How does an antibody grip a surface that is part grease and part charge? The site here, on the Clostridia small ribosomal subunit protein bS6, is built mostly of β-strands, with hydrophobic side chains lying among glutamates and lysines. Covering the oily parts means living next to the charged ones.

Target: MNKYESVIIVNPNIDEAGLKALEEKFTGLINENGKVESVENMGKKRLAYEIKKFKEGTYMLFNFEANPDSIKELERVYRITDDVIKFIVVRKED

Starting antibody Fv: VH: QVQLVQSGAEVKKPGSSVKVSCKASGYTFGDYYIHWVRQAPGQGLEWMGIINARLDFTYYNQRFKGRVTITADESTSTAYMELSSLRSEDTAVYYCARSLLITSPFDYWGQGTLVTVSS VL: DIVMTQTPLSLSVTPGQPASISCRSSQSVEDKSGKNYLHWYLQKPGQSPQLLIYKASNRASGVPDRFSGSGSGTDFTLKISRVEAEDVGVYYCMQSFKAQATFGQGTKLEIK

The predicted pose of the binder on its target:
């Protein structure tokens, strides 16, 4: 099990229920092969530049442990989720 | 040896802008985040925002709303912080610092850049 | 928005004597695995801050073993077992549990 940090930037126009559904979806996915340590709703923020015609986005930070083999699947699900406009996943060093 | 070298001191008029540079050496620039932190005279430290050029990731302290713009150029290993609509209370030493991850400590700091805003 | 509160704000210590600085966060900075995202920095006069202690209790490279950190959750302590003249400066705690890092107000250490 390795430690990871992931940020997603979400369509700023989805409602609170939609945002919660995304959080639950990704937390569930991570927990299938790992353990979520923390999740932060970082709020709606101005982007450094326009992404997919959005000037703002809602940032969400996940800290978790997971089997390295499961990271490809997490990234794949991020890519096909329409409301996720950008994502990163980084391995933590310790 | 990791080093962050910042541009020199600046004196600015209220209402103008300042752009401070932070040139990194001794490591692979895109592997780390660069933070900007300021310190008004005799005051504590205030976090302004974060960037990673390779990940194309930027995030700002909400209290600076729209006045701060952080950019980076991976080809020159340089981060920039621009603060607009300057006020006298923006007089401070501005630091860059690096971290491995968003939640990591700031292990190396630039020397600081004094920005004085006076009429 | 995690508020970090340091006590004392000023400390005057005879060389060779111990010193202790407290840092309290307005909410827990501990993750579900028990890691504490609380770090300590020293800013010597006229210098940039430098990392002393990370994740509550780990000394940064080159930091003497007279410095130690402890605590968890919301309450943290930095201790100097025997203060030396080179330890003069302002000590800051910082949390990185949230993406927006926040610092304590600083504790100024002076030699008496």
């Amino acid at each position: 099990m390795n430690k990871y940090e992931s940020v997603i930037i979400v369509n700023p126009n989805i409602d609170e229920a939609g945002l919660k559904a995304l959080e639950e979806k990704f937390t569930g996915l991570i927990n299938e092969n790992g353990k979520v340590e923390s999740v932060e709703n970082m709020g709606k923020k101005r982007l450094a530049y326009e992404i997919k015609k959005f000037k703002e986005g809602t940032y969400m930070l996940f800290n978790f442990e997971a089997n390295p083999d499961s990271i490809k699947e997490l990234e794949r699900v991020y890519r096909i989720t329409d409301d996720v406009i950008k994502f990163i996943v980084v391995r933590k060093e310790d | 040896q990791v080093q962050l070298v910042q541009s020199g001191a600046e004196v600015k008029k209220p209402g103008s802008s300042v752009k401070v540079s932070c040139k990194a050496s001794g490591y692979t620039f895109g592997d780390y985040y660069i933070h900007w932190v300021r310190q008004a005279p005799g005051q504590g430290l205030e976090w302004m925002g974060i960037i990673n050029a390779r990940l194309d990731f930027t995030y700002y302290n909400q209290r600076f709303k729209g006045r701060v713009t952080i950019t980076a150029d991976e080809s020159t290993s340089t981060a920039y912080m621009e603060l607009s609509s300057l006020r006298s209370e923006d007089t401070a030493v501005y630091y860059c610092a690096r971290s491995l991850l968003i939640t990591s400590p700031f292990d190396y700091w630039g020397q600081g850049t004094l920005v004085t805003v006076s009429s | 928005d995690i508020v970090m509160t340091q006590t004392p704000l000023s400390l005057s210590v005879t060389p060779g004597q111990p010193a202790s600085i407290s840092c309290r966060s307005s909410q827990s900075v501990e993750d579900k695995s028990g890691k504490n995202y609380l770090h300590w920095y020293l800013q010597k006069p006229g210098q940039s801050p430098q990392l002393l202690i990370y994740k509550a209790s780990n000394r940064a490279s080159g930091v003497p073993d007279r410095f130690s950190g402890s605590g968890s959750g919301t309450d943290f302590t930095l201790k100097i077992s025997r203060v030396e003249a080179e330890d003069v400066g302002v000590y800051y705690c910082m949390q990185s549990f949230k993406a927006q890092a926040t610092f304590g107000q600083g504790t100024k250490l002076e030699i008496k």

Residues are numbered sequentially along each chain. Every structure and every effect on binding is a computational call, not a measurement. Each variant is built on the best design so far, called the template, and compared with it.

If we swap in heavy-chain Y59R and L101Y, does the antibody hold the target any differently?

Result: Yes, it is predicted to lose hold. In the template, heavy-chain Tyr59 hydrogen-bonds to the backbone of target Met42 and lies against target Met42, Lys45 and Tyr59. Heavy-chain Leu101 touches target Glu5 and Lys92. The variant cannot be placed reliably, and neither substitution can be blamed alone.

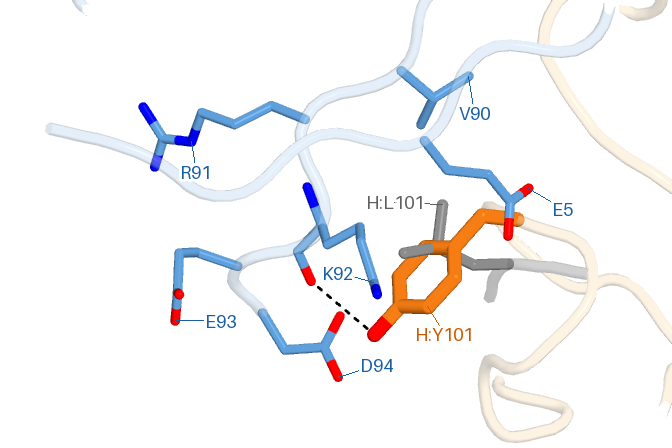
Heavy-chain L101Y, old side chain gray and new orange, with target residues including Glu5 and Lys92 in blue. In every panel, a dashed line is a polar contact in that particular model; the text counts only contacts that most of the models share.

If light-chain K32Q and A99M were the only differences, would binding remain the same?

Result: No, predicted binding decreases. Both original residues bond through their backbones, Lys32 to target Glu37 and Ala99 to target Glu40. Ala99 also rests on target Met42, where methionine might be crowded, though the new geometry is uncertain.

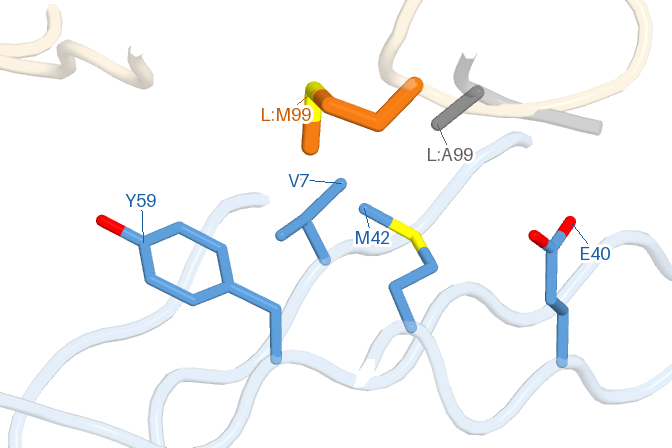
Light-chain A99M with target Glu40 and Met42.

Would you keep or drop heavy-chain T58I with light-chain S33N?

Result: Drop it; modelled binding suffers. Thr58 makes a backbone hydrogen bond to target Tyr59, and Ser33 touches target Glu37. With no dependable structure for the variant, the contacts do not explain the loss.

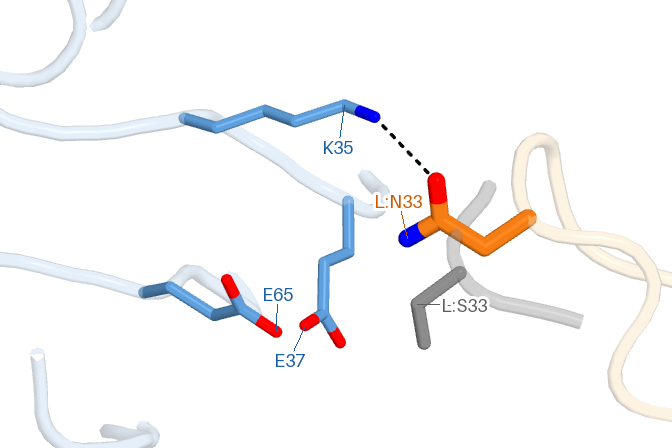
Light-chain S33N with target Lys35, Glu37 and Glu65.

What is the call on heavy-chain F57W with light-chain K98H: keep, cut or indifferent?

Result: Cut; computed binding worsens. Phe57 sits on target Val7 and Tyr59, while Lys98 lies along target Glu40. A larger ring may not fit, or the mostly neutral histidine may suit glutamate less, but the model is too unsure to say.

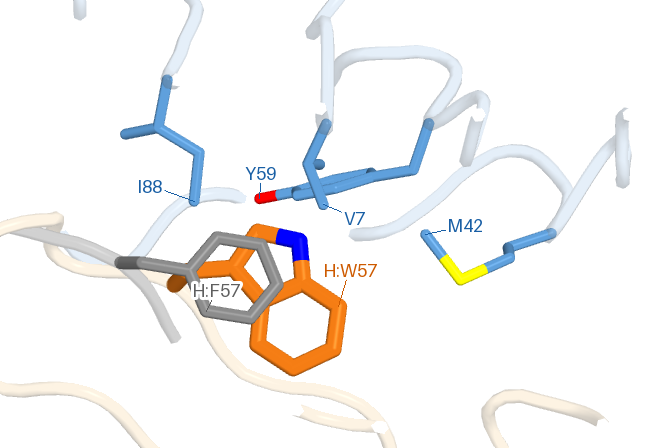
Heavy-chain F57W with target Val7, Tyr59 and Ile88.

Does heavy-chain D56E change the antibody's hold?

Result: Yes, the predicted hold weakens. Asp56 forms a salt bridge and a backbone hydrogen bond with target Lys86, and hydrogen-bonds to target Tyr49. Glutamate's placement is unresolved, but since it keeps the charge, its extra length is the likely problem.

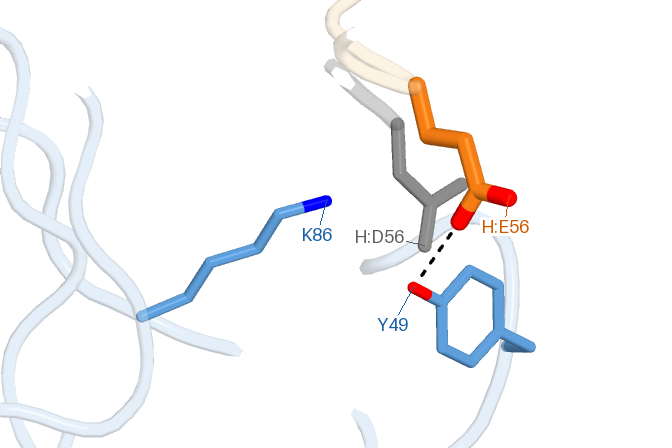
Heavy-chain D56E with target Tyr49 and Lys86.

With heavy-chain L55V as the only difference, would binding stay the same?

Result: No, it is expected to decrease. Leu55 leans on target Ile88, its backbone bonded to target Lys86. The shorter, β-branched valine may reach that hydrophobic surface less well, though no firm pose confirms this.

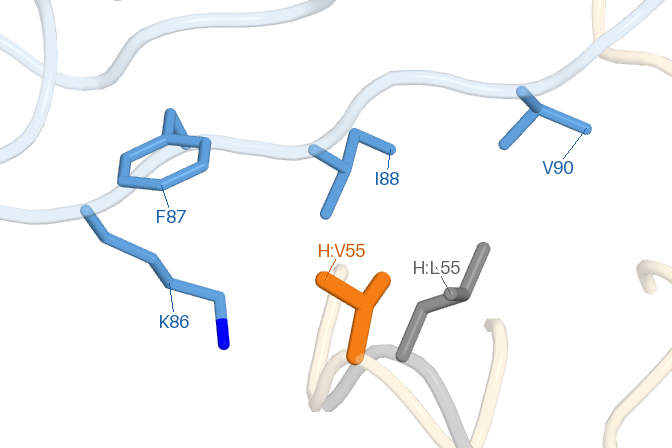
Heavy-chain L55V laid onto the template's pose, with target Lys86 and Ile88.

Should heavy-chain I102L be kept or dropped?

Result: Drop it; predicted binding suffers. Ile102 fits against target Glu5 and Leu61, with a backbone hydrogen bond to Glu5. The new contacts are unclear, but leucine is an isomer of isoleucine, which suggests that shape matters here.

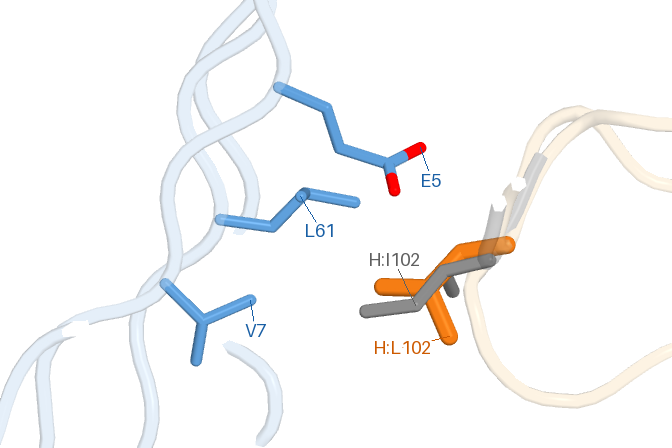
Heavy-chain I102L with target Glu5, Val7 and Leu61.

Heavy-chain T58V with light-chain K35R: keep, cut or indifferent?

Result: Indifferent; computed binding is about flat, and the template stays. Val58 loses the backbone bond to target Tyr59. Arg35 gains salt bridges to target Glu37 and Glu65 but, like the lysine before it, puts positive charge near target Lys3. Gains and losses may cancel.

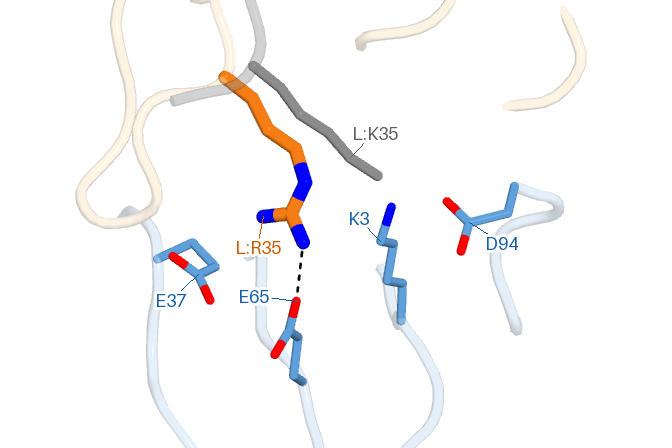
Light-chain K35R with target Lys3, Glu37 and Glu65.

If we swap in heavy-chain T58W and light-chain K32H, does the grip change?

Result: Yes, the modelled grip loosens. Thr58 and Lys32 use their backbones to bond with target Tyr59 and Glu37, respectively. Bulky rings could disturb either bond, but the variant yields no trustworthy arrangement to check.

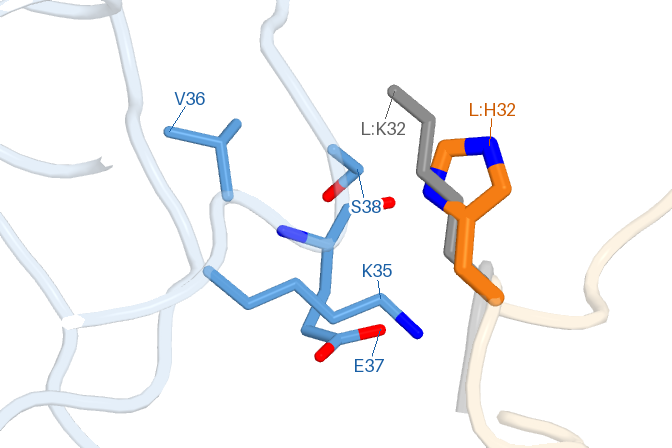
Light-chain K32H laid onto the template's pose, with target Glu37 and Ser38.

If light-chain K35T were the only difference, would binding remain the same?

Result: No, predicted binding increases, and this variant becomes the template. The original lysine sits close to target Lys3, whereas the small, neutral threonine only grazes it. The gain probably comes from removing repulsion, which arginine leaves in place.

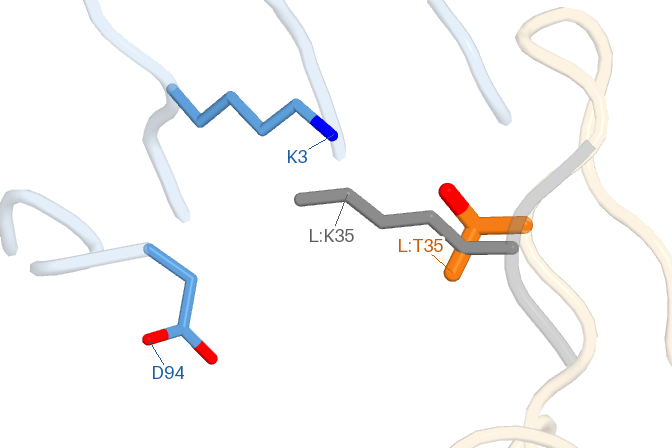
Light-chain K35T with target Lys3 and Asp94.

Would you keep or drop heavy-chain L101D with I102P?

Result: Drop it; computed binding suffers badly. In this template, Leu101 touches target Glu5, Val90 and Lys92, and the Ile102 backbone bonds to Glu5. The variant has no convincing pose, but both changes are suspect: aspartate could repel Glu5, and proline has no backbone NH to donate.

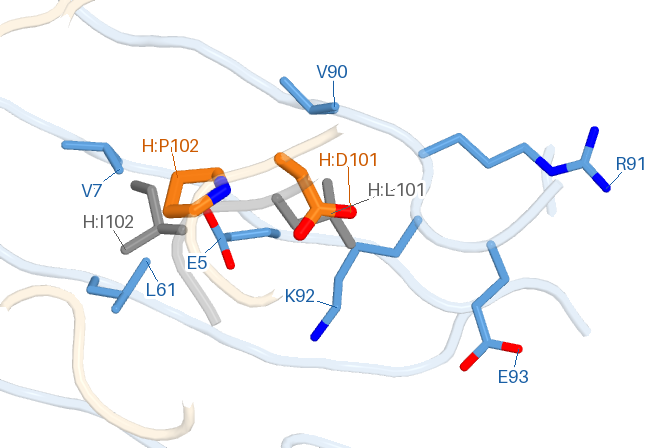
Heavy-chain L101D and I102P with target Glu5, Leu61 and Lys92.

What is the call on heavy-chain Y33F with light-chain D31G?

Result: Keep; predicted binding improves greatly, and both enter the template. Tyr33 only brushes target Glu5 and Ile88, while Phe33, lacking the hydroxyl, settles on hydrophobic target Val90. Gly31 removes a negative charge from beside target Glu37, which gains hydrogen bonds from light-chain Tyr37 and the light-chain Lys32 backbone. Hydrogen bonds to target Lys86 and Lys92 are lost elsewhere. Better packing and less repulsion may both help, but their shares cannot be separated.

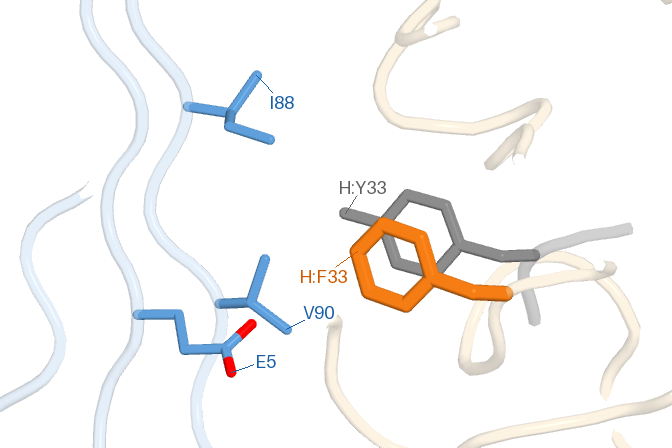
Heavy-chain Y33F with target Glu5, Ile88 and Val90.

Does the antibody hold on any differently with heavy-chain Y59W?

Result: Not really; the prediction is about the same, so the template stands. Tryptophan still covers target Met42 and Lys45 and reaches target Tyr59, but gives up the hydrogen bond to the Met42 backbone. New bonds from heavy-chain Thr58 to target Lys45 may compensate.

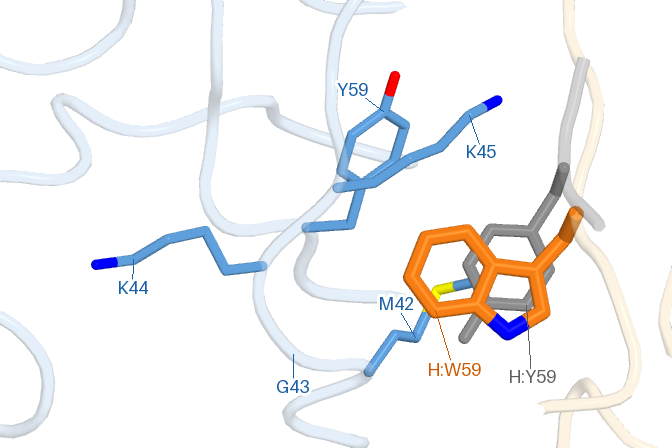
Heavy-chain Y59W with target Met42, Lys45 and Tyr59.

Would binding remain the same with heavy-chain L101S alone?

Result: No, it is expected to increase, and serine joins the template. It gives up leucine's contact with target Val90 but stays against target Lys92 and hydrogen-bonds to target Glu5. Heavy-chain Thr103 also gains a bond to Lys92. A small hydroxyl seems to suit these charged neighbours better than a hydrocarbon does.

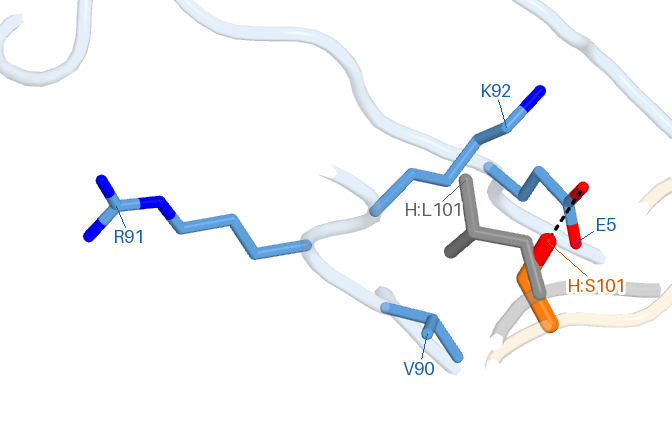
Heavy-chain L101S with target Glu5, Val90 and Lys92.

Would you keep heavy-chain S101E or drop it?

Result: Drop it; modelled binding suffers. Glutamate bonds to the backbone of target Glu93, but replaces serine's hydrogen bond to target Glu5 with a close approach of two negative charges. That trade probably costs more than the new bond returns.

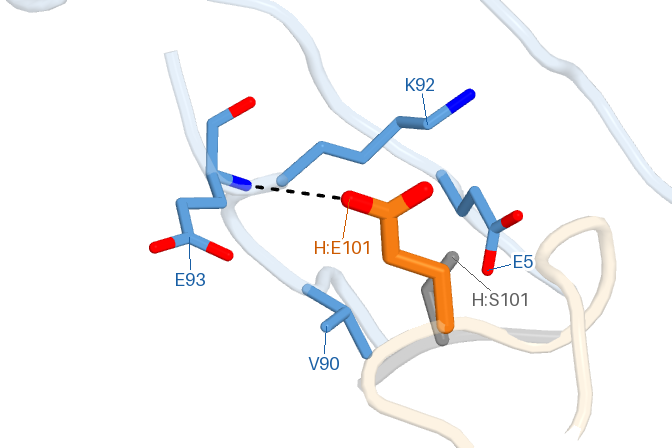
Heavy-chain S101E with target Glu5, Lys92 and Glu93.

Heavy-chain D56Y: keep, cut or indifferent?

Result: Cut; predicted binding worsens. Tyrosine retains the backbone bond to target Lys86 but loses the salt bridge and the contacts with target Tyr49. Together with D56E, this suggests that the position needs both negative charge and a short reach.

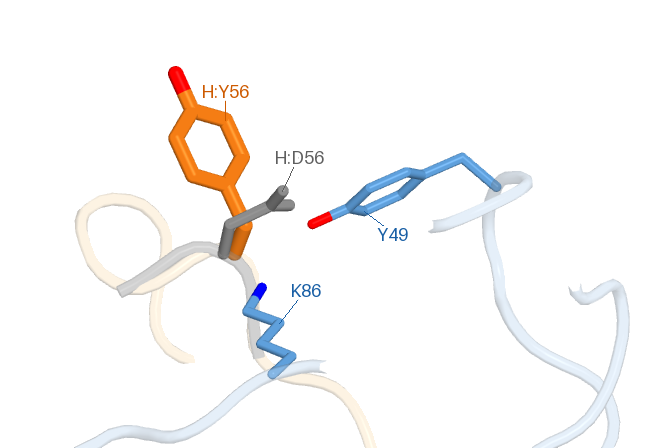
Heavy-chain D56Y with target Tyr49 and Lys86.

If we swap in heavy-chain T58P and light-chain G31D, does the hold change?

Result: Yes, the computed hold is far weaker. Pro58 touches target Ala48 and bonds through its backbone to target Tyr59, which Thr58 now only skims. However, heavy-chain Asp56 loses its salt bridge to target Lys86, and heavy-chain Phe33 leaves target Val90. Asp31 also restores the negative charge beside target Glu37. A shifted loop, renewed repulsion or both could be responsible.

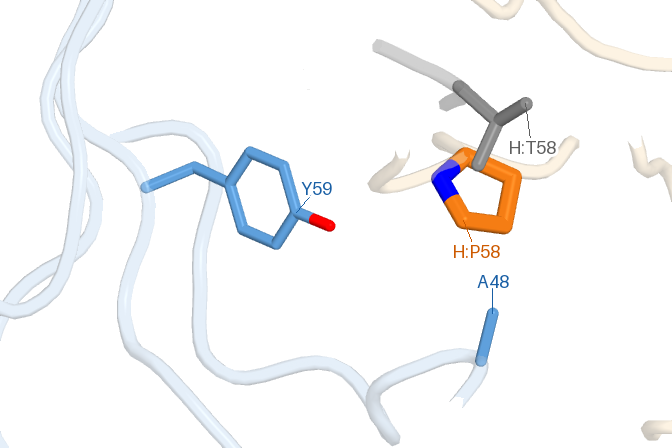
Heavy-chain T58P with target Ala48 and Tyr59.

If light-chain K32V were the only difference, would binding remain the same?

Result: Yes, it is predicted to stay about the same, and the template is unchanged. Valine preserves lysine's backbone hydrogen bonds with target Glu37 and adds a contact with target Lys35. In this template, the backbone appears to matter more than the charge.

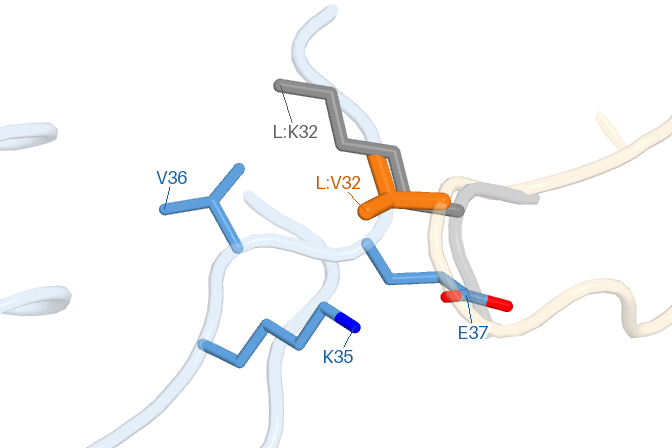
Light-chain K32V with target Lys35, Val36 and Glu37.

The best design carries heavy-chain Y33F and L101S with light-chain D31G and K35T, and is predicted to bind far better than the start.

Final design: VH: QVQLVQSGAEVKKPGSSVKVSCKASGYTFGDYFIHWVRQAPGQGLEWMGIINARLDFTYYNQRFKGRVTITADESTSTAYMELSSLRSEDTAVYYCARSLSITSPFDYWGQGTLVTVSS VL: DIVMTQTPLSLSVTPGQPASISCRSSQSVEGKSGTNYLHWYLQKPGQSPQLLIYKASNRASGVPDRFSGSGSGTDFTLKISRVEAEDVGVYYCMQSFKAQATFGQGTKLEIK

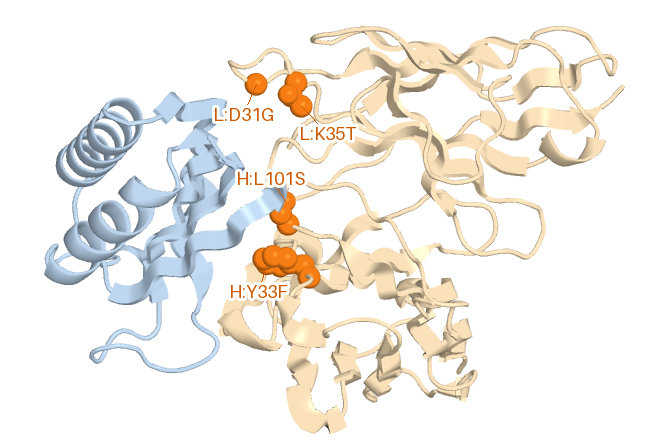
The final complex, with the target pale blue, the antibody pale orange and side chains that differ from the start as orange spheres.

On the heavy chain, the predictions favor hydrophobic side chains over the target's hydrophobic ones: Phe33 on target Val90, Leu55 on target Ile88, Phe57 on target Val7, Tyr59 and Ile88, and Ile102 on target Leu61. Shape seems to count, since even conservative substitutions at 55 and 102 fare worse. They also favor aspartate at heavy-chain 56 for target Tyr49 and Lys86, an aromatic ring at heavy-chain 59 over target Met42, and small hydroxyl-bearing residues at heavy-chain 101 and 103, by target Glu5 and Lys92.

On the light chain, the favored design bonds to target Glu37 through positions 32, 33 and 37, and to target Glu40 through the backbone of Ala99. It has small, uncharged residues at light-chain 35 and 31, although the latter is never tested alone. The predictions argue against proline at heavy-chain 58 or 102, each seen only in a paired substitution, and against like charges facing target Lys3, Glu5 or Glu37.